The binder covers a largely helical surface of a bacterial protein annotated as a large polyvalent protein-associated domain-containing protein. This surface is rich in aspartate and glutamate, both on the helices and in the adjoining loops, and includes a nonpolar patch of leucines and methionines.

Target sequence: MTKEEVLQYDKKFRYMLLSRMQSDCEYYLNYGNRNPKRLWAGDEQRQIEYMLLLYDSFKEDEKPQWLTMDEILDYQMRMLEPAA

Starting antibody Fv: VH: QVQLVESGGGVVRPGRSLRLSCAASGFTDGKNSMNWVRQAPGKGLEWVAYILGKRDTIYYRDSVKGRFTISRDDSKNTLYLQMNSLRTEDTAVYYCARRETETGSGGYYDDRQDVWGLGTTVTVSS VL: DIVMTQSPLSLSVTPGEPASISCRSSQSLLVVAGFSLLDWYLQKPGHSPQLLIYLANRQASGVPDRFSGSGSGTEYTLKISRVEAEDVGVYYCMQIRRPPLTFGQGTKLEIK

Folding the sequences together gives this model.
Amino acid sequence: MTKEEVLQYDKKFRYMLLSRMQSDCEYYLNYGNRNPKRLWAGDEQRQIEYMLLLYDSFKEDEKPQWLTMDEILDYQMRMLEPAA
Amino acid sequence: QVQLVESGGGVVRPGRSLRLSCAASGFTDGKNSMNWVRQAPGKGLEWVAYILGKRDTIYYRDSVKGRFTISRDDSKNTLYLQMNSLRTEDTAVYYCARRETETGSGGYYDDRQDVWGLGTTVTVSS
Amino acid sequence: DIVMTQSPLSLSVTPGEPASISCRSSQSLLVVAGFSLLDWYLQKPGHSPQLLIYLANRQASGVPDRFSGSGSGTEYTLKISRVEAEDVGVYYCMQIRRPPLTFGQGTKLEIK
């Protein structure tokens, strides 16, 4: 599925996908030994790109109550820019 | 509608401790990312620390790491900054701030705003 | 750490005239989704900072249209099309790309 196709889905689907992608990041970082196979987008860079685009696709009063942009940027740092 | 009020500042000697509080009101569930930012007299703004989201991911600026501890008590809707081993360089007004705050009324709705407290003053001097 | 450099550090403007403030980052603030992770703040005398512009070019709630932001990557500009007396204060850029979050030095705007 392309990023353009993902953004055309209704609001309920986009919330559900973003929630799934957050869970995928948490698994990747804490239990999955950094294996990208479980990431919905298939790799770390696309995962973060899609999460940012999905997050920005909501109006401010419709942003998910369970995720902020700062948290997605933290996933980016921990997944794409590991300290060691 | 959304308000942050800092307290706990004061005048202390180097090496002592202070605990700052930031009481929050008017928040909705979900967006709990909170920051401490300080401003020394006559100087610019300096970020100190934040605590992100419900998973409590925490980062500090290097100059305070190991001396300051950010925490929060969700039952009191209060953010804390425990400041140990204070130095004269820590003298500043300390603000708490929440970024990505919804307006909460009217349903309009691409608008973004921050909420900042009024600040509490910490003076560390001999 | 990402260093933010503002210029000028002080600006004196006749009311009704335009003003322009530059901010440069030591590293790109652009992320893969095409966002530039830079915010602009105004601190009026005796007040807490207030958000003016977020993500380089988006106006915060209640900010007059005379304020606009532009730029990408490492160079950013805040413009005020016609300065009013209420615009007096210190302007800061801030990068939110990664911790530690960092501000520019500030630009003090005064009325001539």
């Amino acid at each position: 599925m392309t990023k353009e196709e993902v953004l055309q889905y209704d609001k309920k689907f986009r919330y559900m996908l973003l929630s799934r992608m957050q869970s995928d990041c948490e698994y990747y970082l804490n239990y999955g030994n950094r294996n990208p196979k479980r990431l919905w987008a298939g790799d770390e860079q696309r995962q973060i790109e899609y999460m940012l685009l999905l997050y920005d696709s909501f109006k401010e009063d419709e942003k998910p109550q369970w995720l902020t942009m700062d948290e997605i940027l933290d996933y980016q740092m921990r997944m794409l820019e590991p300290a060691a | 509608q959304v308000q942050l009020v800092e307290s706990g500042g004061g005048v202390v000697r180097p090496g002592r401790s202070l605990r700052l509080s930031c009481a929050a009101s008017g928040f909705t569930d979900g967006k709990n990312s909170m920051n401490w930012v300080r401003q020394a007299p006559g100087k610019g703004l300096e970020w100190v620390a934040y605590i992100l989201g419900k998973r409590d991911t925490i980062y500090y600026r290097d100059s305070v790491k190991g001396r300051f501890t950010i925490s929060r008590d969700d039952s009191k809707n209060t953010l804390y900054l425990q400041m140990n081993s204070l130095r004269t360089e820590d003298t500043a007004v300390y603000y708490c701030a929440r970024r990505e705050t919804e307006t909460g009324s009217g349903g309009y709705y691409d608008d973004r705003q921050d909420v900042w407290g009024l600040g509490t003053t910490v003076t560390v001097s001999s | 750490d990402i260093v933010m450099t503002q210029s000028p550090l002080s600006l004196s403007v006749t009311p009704g005239e335009p003003a322009s403030i530059s901010c440069r980052s030591s590293q790109s603030l652009l992320v893969v989704a095409g966002f530039s992770l830079l915010d602009w703040y105004l601190q009026k005398p005796g007040h807490s900072p207030q958000l003016l512009i977020y993500l380089a070019n988006r106006q915060a709630s209640g900010v007059p249209d005379r304020f606009s932001g532009s730029g990408s990557g490492t160079e950013y500009t805040l413009k005020i099309s016609r300065v009013e007396a209420e615009d007096v204060g210190v302007y800061y850029c801030m990068q939110i790309r990664r911790p530690p979050l960092t501000f520019g030095q500030g630009t003090k705007l005064e009325i001539k």

Residues are numbered sequentially along each chain, not by an antibody convention. All structures and binding effects are computed predictions, and experiments might show otherwise. Each variant is compared with the parent, the best design up to that point.

## Heavy-chain Thr57 to Ser

Heavy-chain Thr57, which grazes target Asp74 from CDR-H2, is changed to Ser. The mutation appears to leave predicted affinity lower, and the parent is kept. Ser hydrogen-bonds to Asp74, but the pose shifts: heavy-chain Lys31 gains contacts with target Trp66 and Thr68, while heavy-chain Glu100 loses its hydrogen bonds to target Tyr55 and the Met69 backbone. These losses may outweigh the gains.

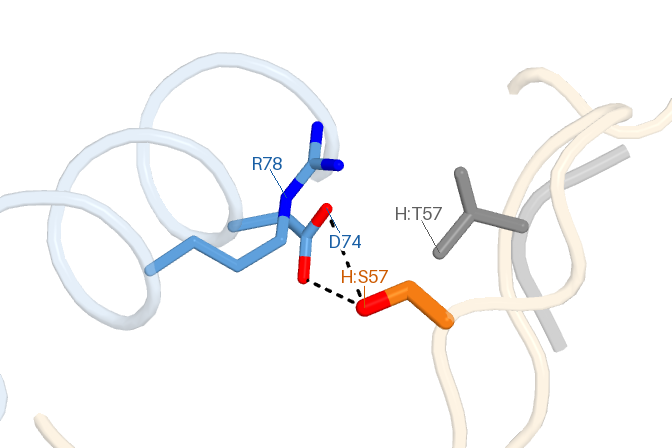
Heavy-chain Thr57 (gray) to Ser (orange), with target Asp74 and Arg78 in blue. Each close-up shows one of several predicted models, with close polar atoms joined by dashes; the description keeps to bonds found in a majority of the models.

## Heavy-chain Leu52 to Pro

Pro replaces heavy-chain Leu52, which rests against target Asp70 and Asp74. The predicted effect on binding, judged against the parent, is a large reduction, so Leu stays. The variant cannot be placed reliably on the target. Proline restricts the backbone and lacks an amide hydrogen, so it may distort CDR-H2 as well as remove the leucine's contacts.

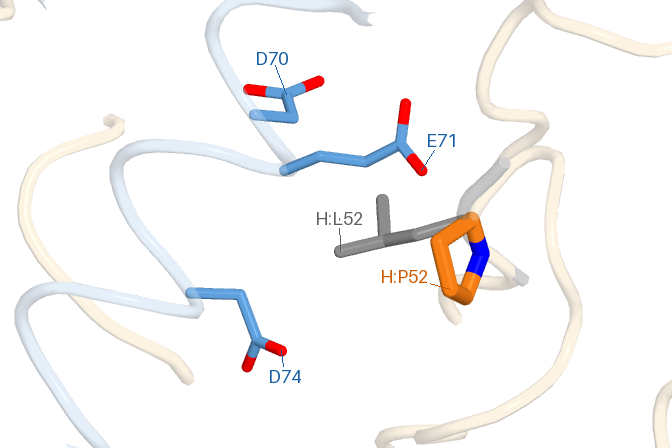
Heavy-chain Leu52 to Pro, overlaid on the parent's pose beside target Asp70, Glu71 and Asp74.

## Heavy-chain Tyr109 to Gln

Heavy-chain Tyr109 in CDR-H3, in marginal contact with target Glu60, becomes Gln. Modelled binding drops, and the mutation is discarded. Gln is equally peripheral. Elsewhere the heavy chain gains contacts with target Trp66 and Glu71, but light-chain Phe35 and Leu55 both lose target Met69, suggesting an indirect cost at the nonpolar patch.

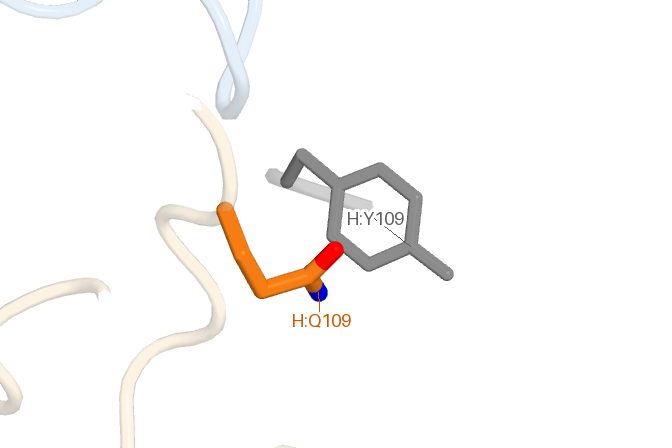
Heavy-chain Tyr109 to Gln, with the parent overlaid on the variant's pose and no target residue near enough to draw.

## Light-chain Ala33 to Ile

Light-chain Ala33 in CDR-L1 sits against target Glu49, Leu52 and Leu53 and is mutated to Ile. Binding after this change is predicted to be much reduced, and Ala is retained. No dependable model of the complex emerges. A plausible reading is that the loop lies close enough to the helix to admit a methyl group but not a larger, branched side chain.

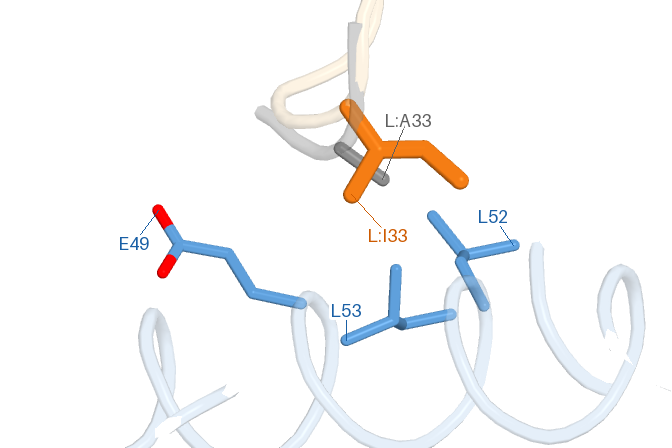
Light-chain Ala33 to Ile, with target Glu49, Leu52 and Leu53.

## Light-chain Arg98 to Phe

Light-chain Arg98 in CDR-L3, which forms a salt bridge with target Glu81, is exchanged for Phe. The prediction marks this as probably a far worse binder, and the parent stands. The variant's binding geometry is uncertain, but Phe cannot pair with a carboxylate, so the missing positive charge is a likely cause.

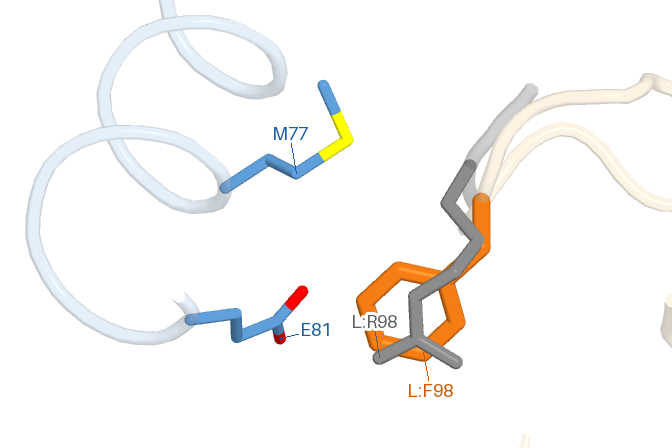
Light-chain Arg98 to Phe, overlaid on the parent's pose near target Met77 and Glu81.

## Heavy-chain Tyr109 to Trp

Heavy-chain Tyr109, with its glancing contact to target Glu60, is now changed to Trp. This seems to leave computed affinity lower, and Tyr remains. The complex is too uncertain for new contacts to be assigned. Since both Gln and a larger aromatic fall short, Tyr may suit the conformation of CDR-H3; its direct contact does not explain the preference.

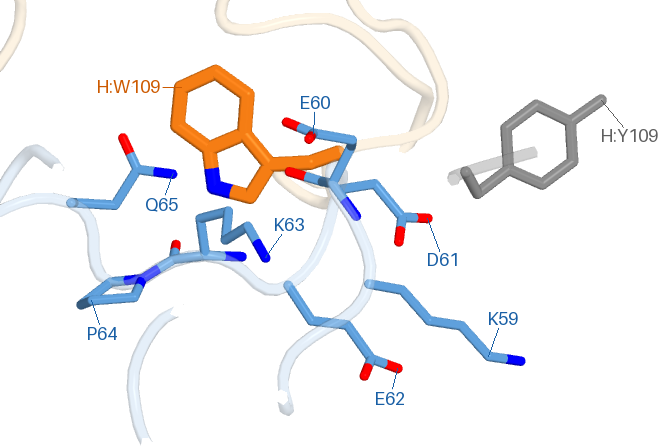
Heavy-chain Tyr109 to Trp, overlaid on the parent's pose alongside target Lys59 through Gln65.

## Heavy-chain Glu102 to Tyr

Tyr replaces heavy-chain Glu102, a CDR-H3 residue hydrogen-bonded to target Gln65. Relative to the parent, the predicted effect is neutral, and the mutation is not adopted. Tyr only brushes target Glu60. Heavy-chain Glu100 gains contacts with target Thr68 and the Asp70 backbone, and light-chain Tyr54 hydrogen-bonds to target Glu60, while light-chain Phe35 loses target Met69. The changes may roughly cancel.

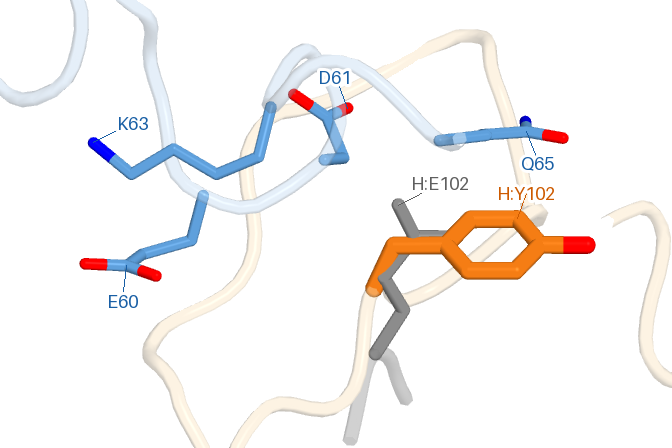
Heavy-chain Glu102 to Tyr, with target Glu60, Asp61, Lys63 and Gln65.

## Light-chain Leu37 to Trp

Light-chain Leu37 in CDR-L1, which touches target Leu73, becomes Trp. Predicted binding falls, so Leu is kept. The indole reaches target Leu52, Met69, Leu73 and Gln76, hydrogen-bonding to the last, but the pose moves. Although heavy-chain Lys31 gains interactions, CDR-H2 loses contacts with target Glu26, Asp70 and Asp74. Accommodating the bulky ring seems to come at that loop's expense.

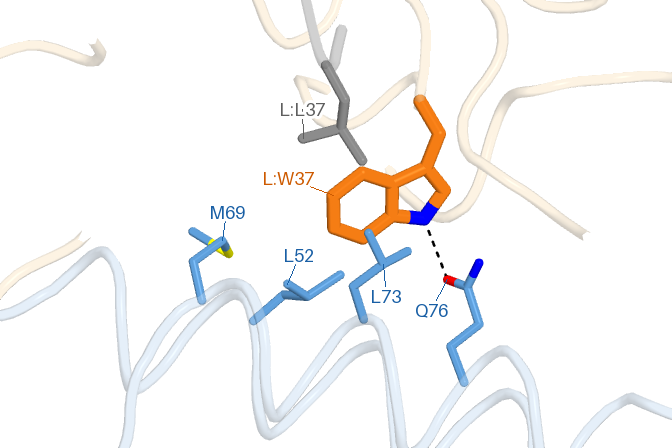
Light-chain Leu37 to Trp, with target Leu52, Met69, Leu73 and Gln76.

## Heavy-chain Tyr59 to Arg

Heavy-chain Tyr59 in CDR-H2, which hydrogen-bonds to target Asp74 and lies against Met77, is mutated to Arg. Binding afterward is predicted to be greatly improved, and this variant becomes the parent. Arg forms a salt bridge with Asp74, which probably more than offsets the like charge of nearby target Arg78 on so acidic a surface. Heavy-chain Ser33 and Leu52 gain contacts with target Thr68 and Glu71, respectively, while light-chain Val31 loses target Leu52.

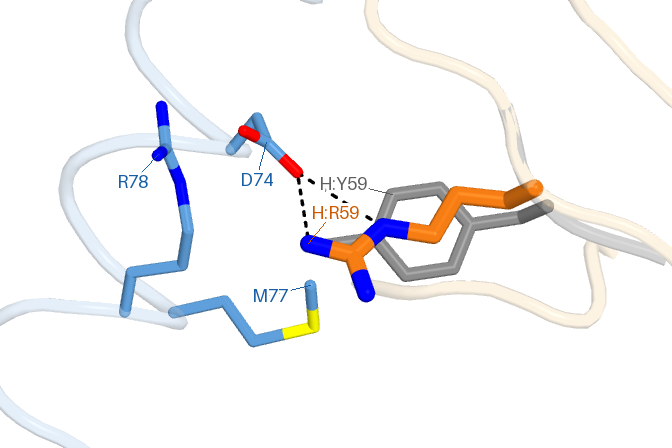
Heavy-chain Tyr59 to Arg, with target Asp74, Met77 and Arg78.

## Heavy-chain Leu52 to Ile

Heavy-chain Leu52, which contacts target Asp70 and Glu71 in the new parent, is changed to Ile. The mutation appears to lower predicted affinity and is set aside. Ile touches the same residues, and heavy-chain Ser33 switches its hydrogen bond from target Thr68 to Asp70. These contacts offer no clear explanation, though the results with Ile and Pro together suggest a requirement for leucine's shape.

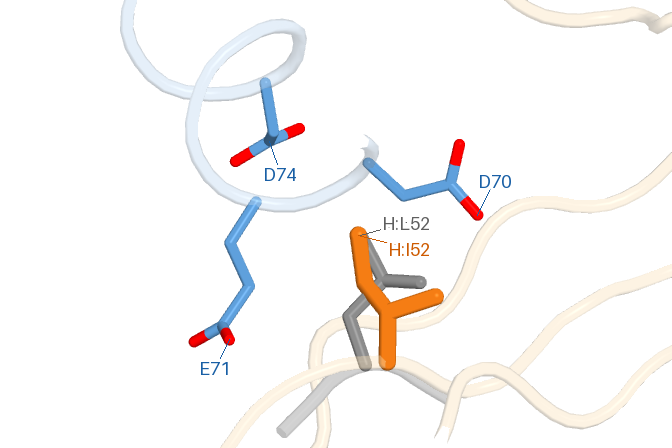
Heavy-chain Leu52 to Ile, with target Asp70, Glu71 and Asp74.

## Heavy-chain Arg55 to Ser

Ser replaces heavy-chain Arg55, a CDR-H2 residue that lies against target Glu26 and forms a salt bridge with it. The computed effect is a large reduction in binding, so Arg stays. Ser instead touches and hydrogen-bonds to target Glu71, while CDR-H3 loses contacts with target Met69 and Glu60. A short, neutral side chain apparently cannot make up for the reach and charge of Arg.

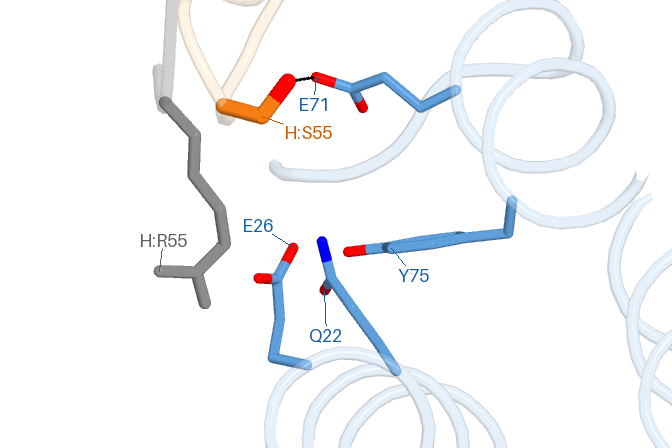
Heavy-chain Arg55 to Ser, with target Gln22, Glu26, Glu71 and Tyr75.

## Heavy-chain Arg112 to Tyr

Heavy-chain Arg112 in CDR-H3, resting against target Glu60, becomes Tyr. Modelled binding drops sharply, and the parent is unchanged. Tyr keeps the contact, and light-chain Tyr54 adds a hydrogen bond to the same glutamate. However, heavy-chain Arg99 loses its salt bridge to target Asp70, and heavy-chain Glu100 its hydrogen bonds to target Tyr55 and Met69. Arg112 may therefore help hold the loop in position.

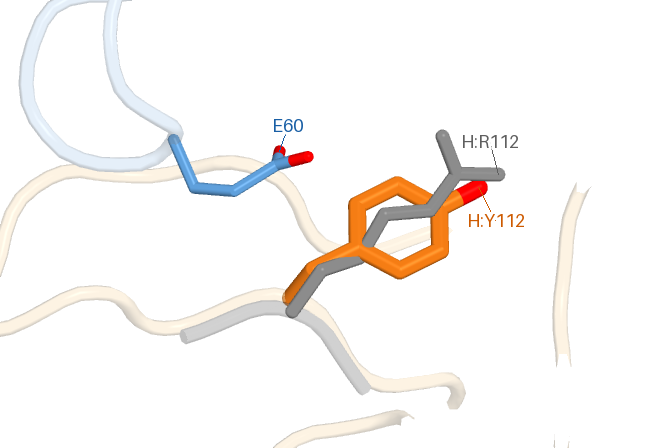
Heavy-chain Arg112 to Tyr, with target Glu60.

## Heavy-chain Glu100 to Leu

Heavy-chain Glu100 in CDR-H3 is mutated to Leu. The glutamate hydrogen-bonds to target Tyr55 and the Met69 backbone, touches Thr68 and Met69, and lies near the like-charged Asp70. Binding after the mutation is expected to be much weaker, and Glu is retained. Leu makes no persistent target contact, and despite some gains elsewhere, the salt bridge from heavy-chain Arg99 to target Asp70 disappears. The carboxylate's hydrogen bonds seem to matter more than any repulsion.

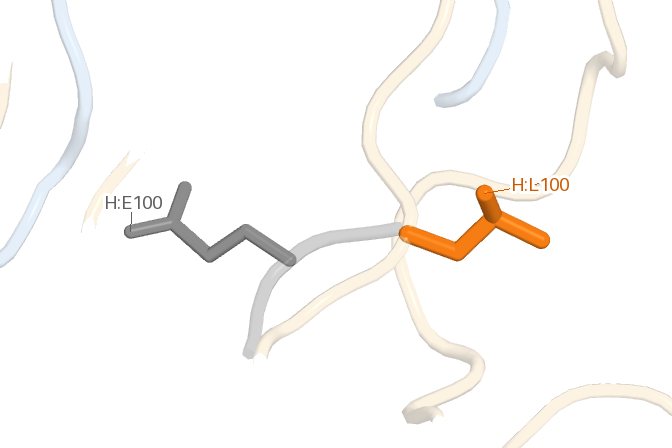
Heavy-chain Glu100 to Leu, with the parent overlaid on the variant's pose and no target residue near enough to draw.

## Light-chain Val32 to Tyr

Light-chain Val32 in CDR-L1, which contacts target Gln45, Ile48 and Glu49, is exchanged for Tyr. By prediction this is probably a neutral change, and it is not carried forward. Tyr keeps Gln45 and Glu49, gives up Ile48 and reaches target Gln76 and Leu80. Neighboring light-chain Val31 trades target Gln76 for Leu52. The contacts appear to be redistributed without net benefit.

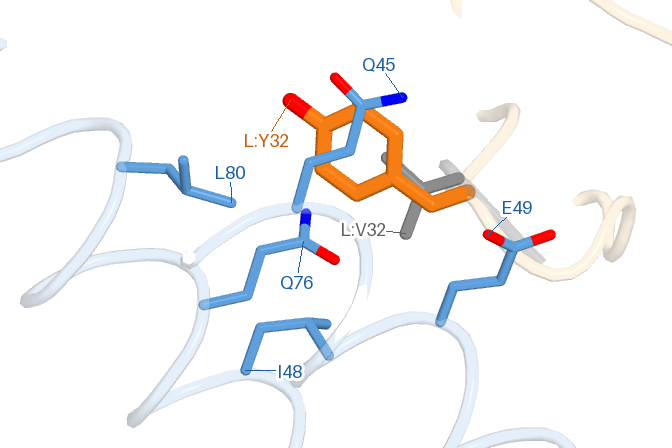
Light-chain Val32 to Tyr, with target Gln45, Ile48, Glu49, Gln76 and Leu80.

## Heavy-chain Asp111 to Gly

Heavy-chain Asp111 in CDR-H3 lies against target Glu60 and is changed to Gly. This seems to leave predicted affinity about where it was, and Asp is kept. Gly scarcely reaches Glu60, and heavy-chain Glu102 also loses contact with that residue. Such contacts between acidic residues may contribute little.

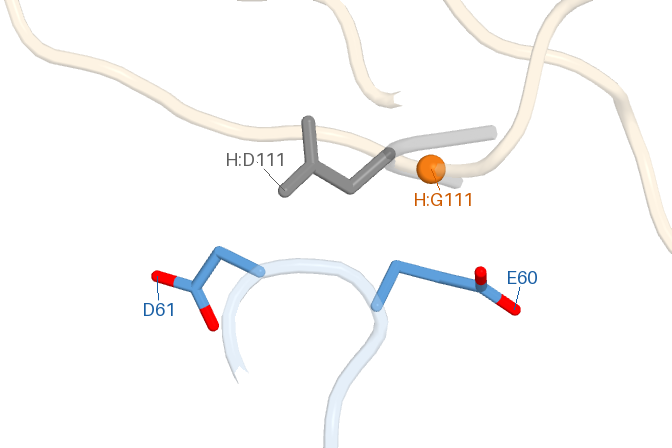
Heavy-chain Asp111 to Gly, with target Glu60 and Asp61.

## Heavy-chain Asp111 to Glu

The same heavy-chain Asp111, beside target Glu60, is lengthened to Glu. Against the parent, the modelled effect on binding is neutral, so Asp again stays. Glu meets Glu60 only lightly, and heavy-chain Lys31 gains a backbone hydrogen bond with target Gln65. Tolerance of both Gly and Glu suggests that neither this charge nor its exact reach is important.

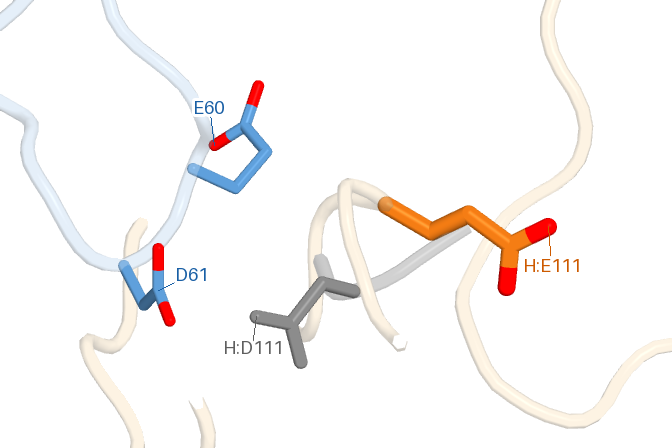
Heavy-chain Asp111 to Glu, with target Glu60 and Asp61.

## Light-chain Val31 to Ile

Ile replaces light-chain Val31, a CDR-L1 residue that touches target Gln76 in the parent. Predicted binding rises, and the mutation is carried forward. Ile contacts target Leu52 instead, and light-chain Ile96 now meets target Leu73. The extra carbon probably gives the light chain a closer fit to the nonpolar patch.

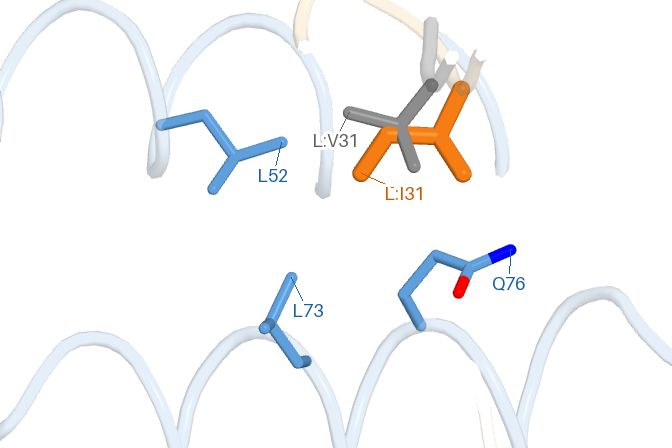
Light-chain Val31 to Ile, with target Leu52, Leu73 and Gln76.

## Resulting design and target preferences

The best design overall combines heavy-chain Tyr59 to Arg with light-chain Val31 to Ile. It is predicted to bind far better than the starting Fv, and its interface is modelled with confidence.

Final sequence: VH: QVQLVESGGGVVRPGRSLRLSCAASGFTDGKNSMNWVRQAPGKGLEWVAYILGKRDTIRYRDSVKGRFTISRDDSKNTLYLQMNSLRTEDTAVYYCARRETETGSGGYYDDRQDVWGLGTTVTVSS VL: DIVMTQSPLSLSVTPGEPASISCRSSQSLLIVAGFSLLDWYLQKPGHSPQLLIYLANRQASGVPDRFSGSGSGTEYTLKISRVEAEDVGVYYCMQIRRPPLTFGQGTKLEIK

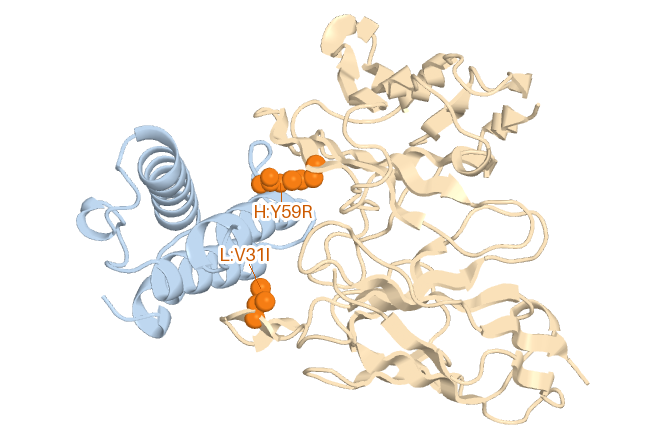
The whole final complex, with the target pale blue, the binder pale orange and the side chains that differ from the start as orange spheres.

The predictions favor arginines facing the target's carboxylates: heavy-chain Arg55 at target Glu26, heavy-chain Arg59 at target Asp74, and light-chain Arg98 at target Glu81. Heavy-chain Arg99 and light-chain Arg58 and Arg97 form similar salt bridges, though no variant tests them. Charge is not the whole pattern, because heavy-chain Glu100 is favored too, apparently as a hydrogen-bond acceptor for target Tyr55 and the Met69 backbone. Heavy-chain Leu52, Tyr109 and Arg112 are also preferred to every replacement tried, possibly for their effects on loop shape.

Over target Leu52, Leu53, Met69 and Leu73, the predictions favor nonpolar light-chain residues of fitting size: Ile at 31, Ala at 33 and Leu at 37. Light-chain position 32 and heavy-chain positions 102 and 111 tolerate the mutations tried without predicted gain. The models argue against removing the tested arginines, adding bulk at light-chain positions 33 or 37, and gaining a local contact at the cost of the polar interactions made by CDR-H2 and CDR-H3.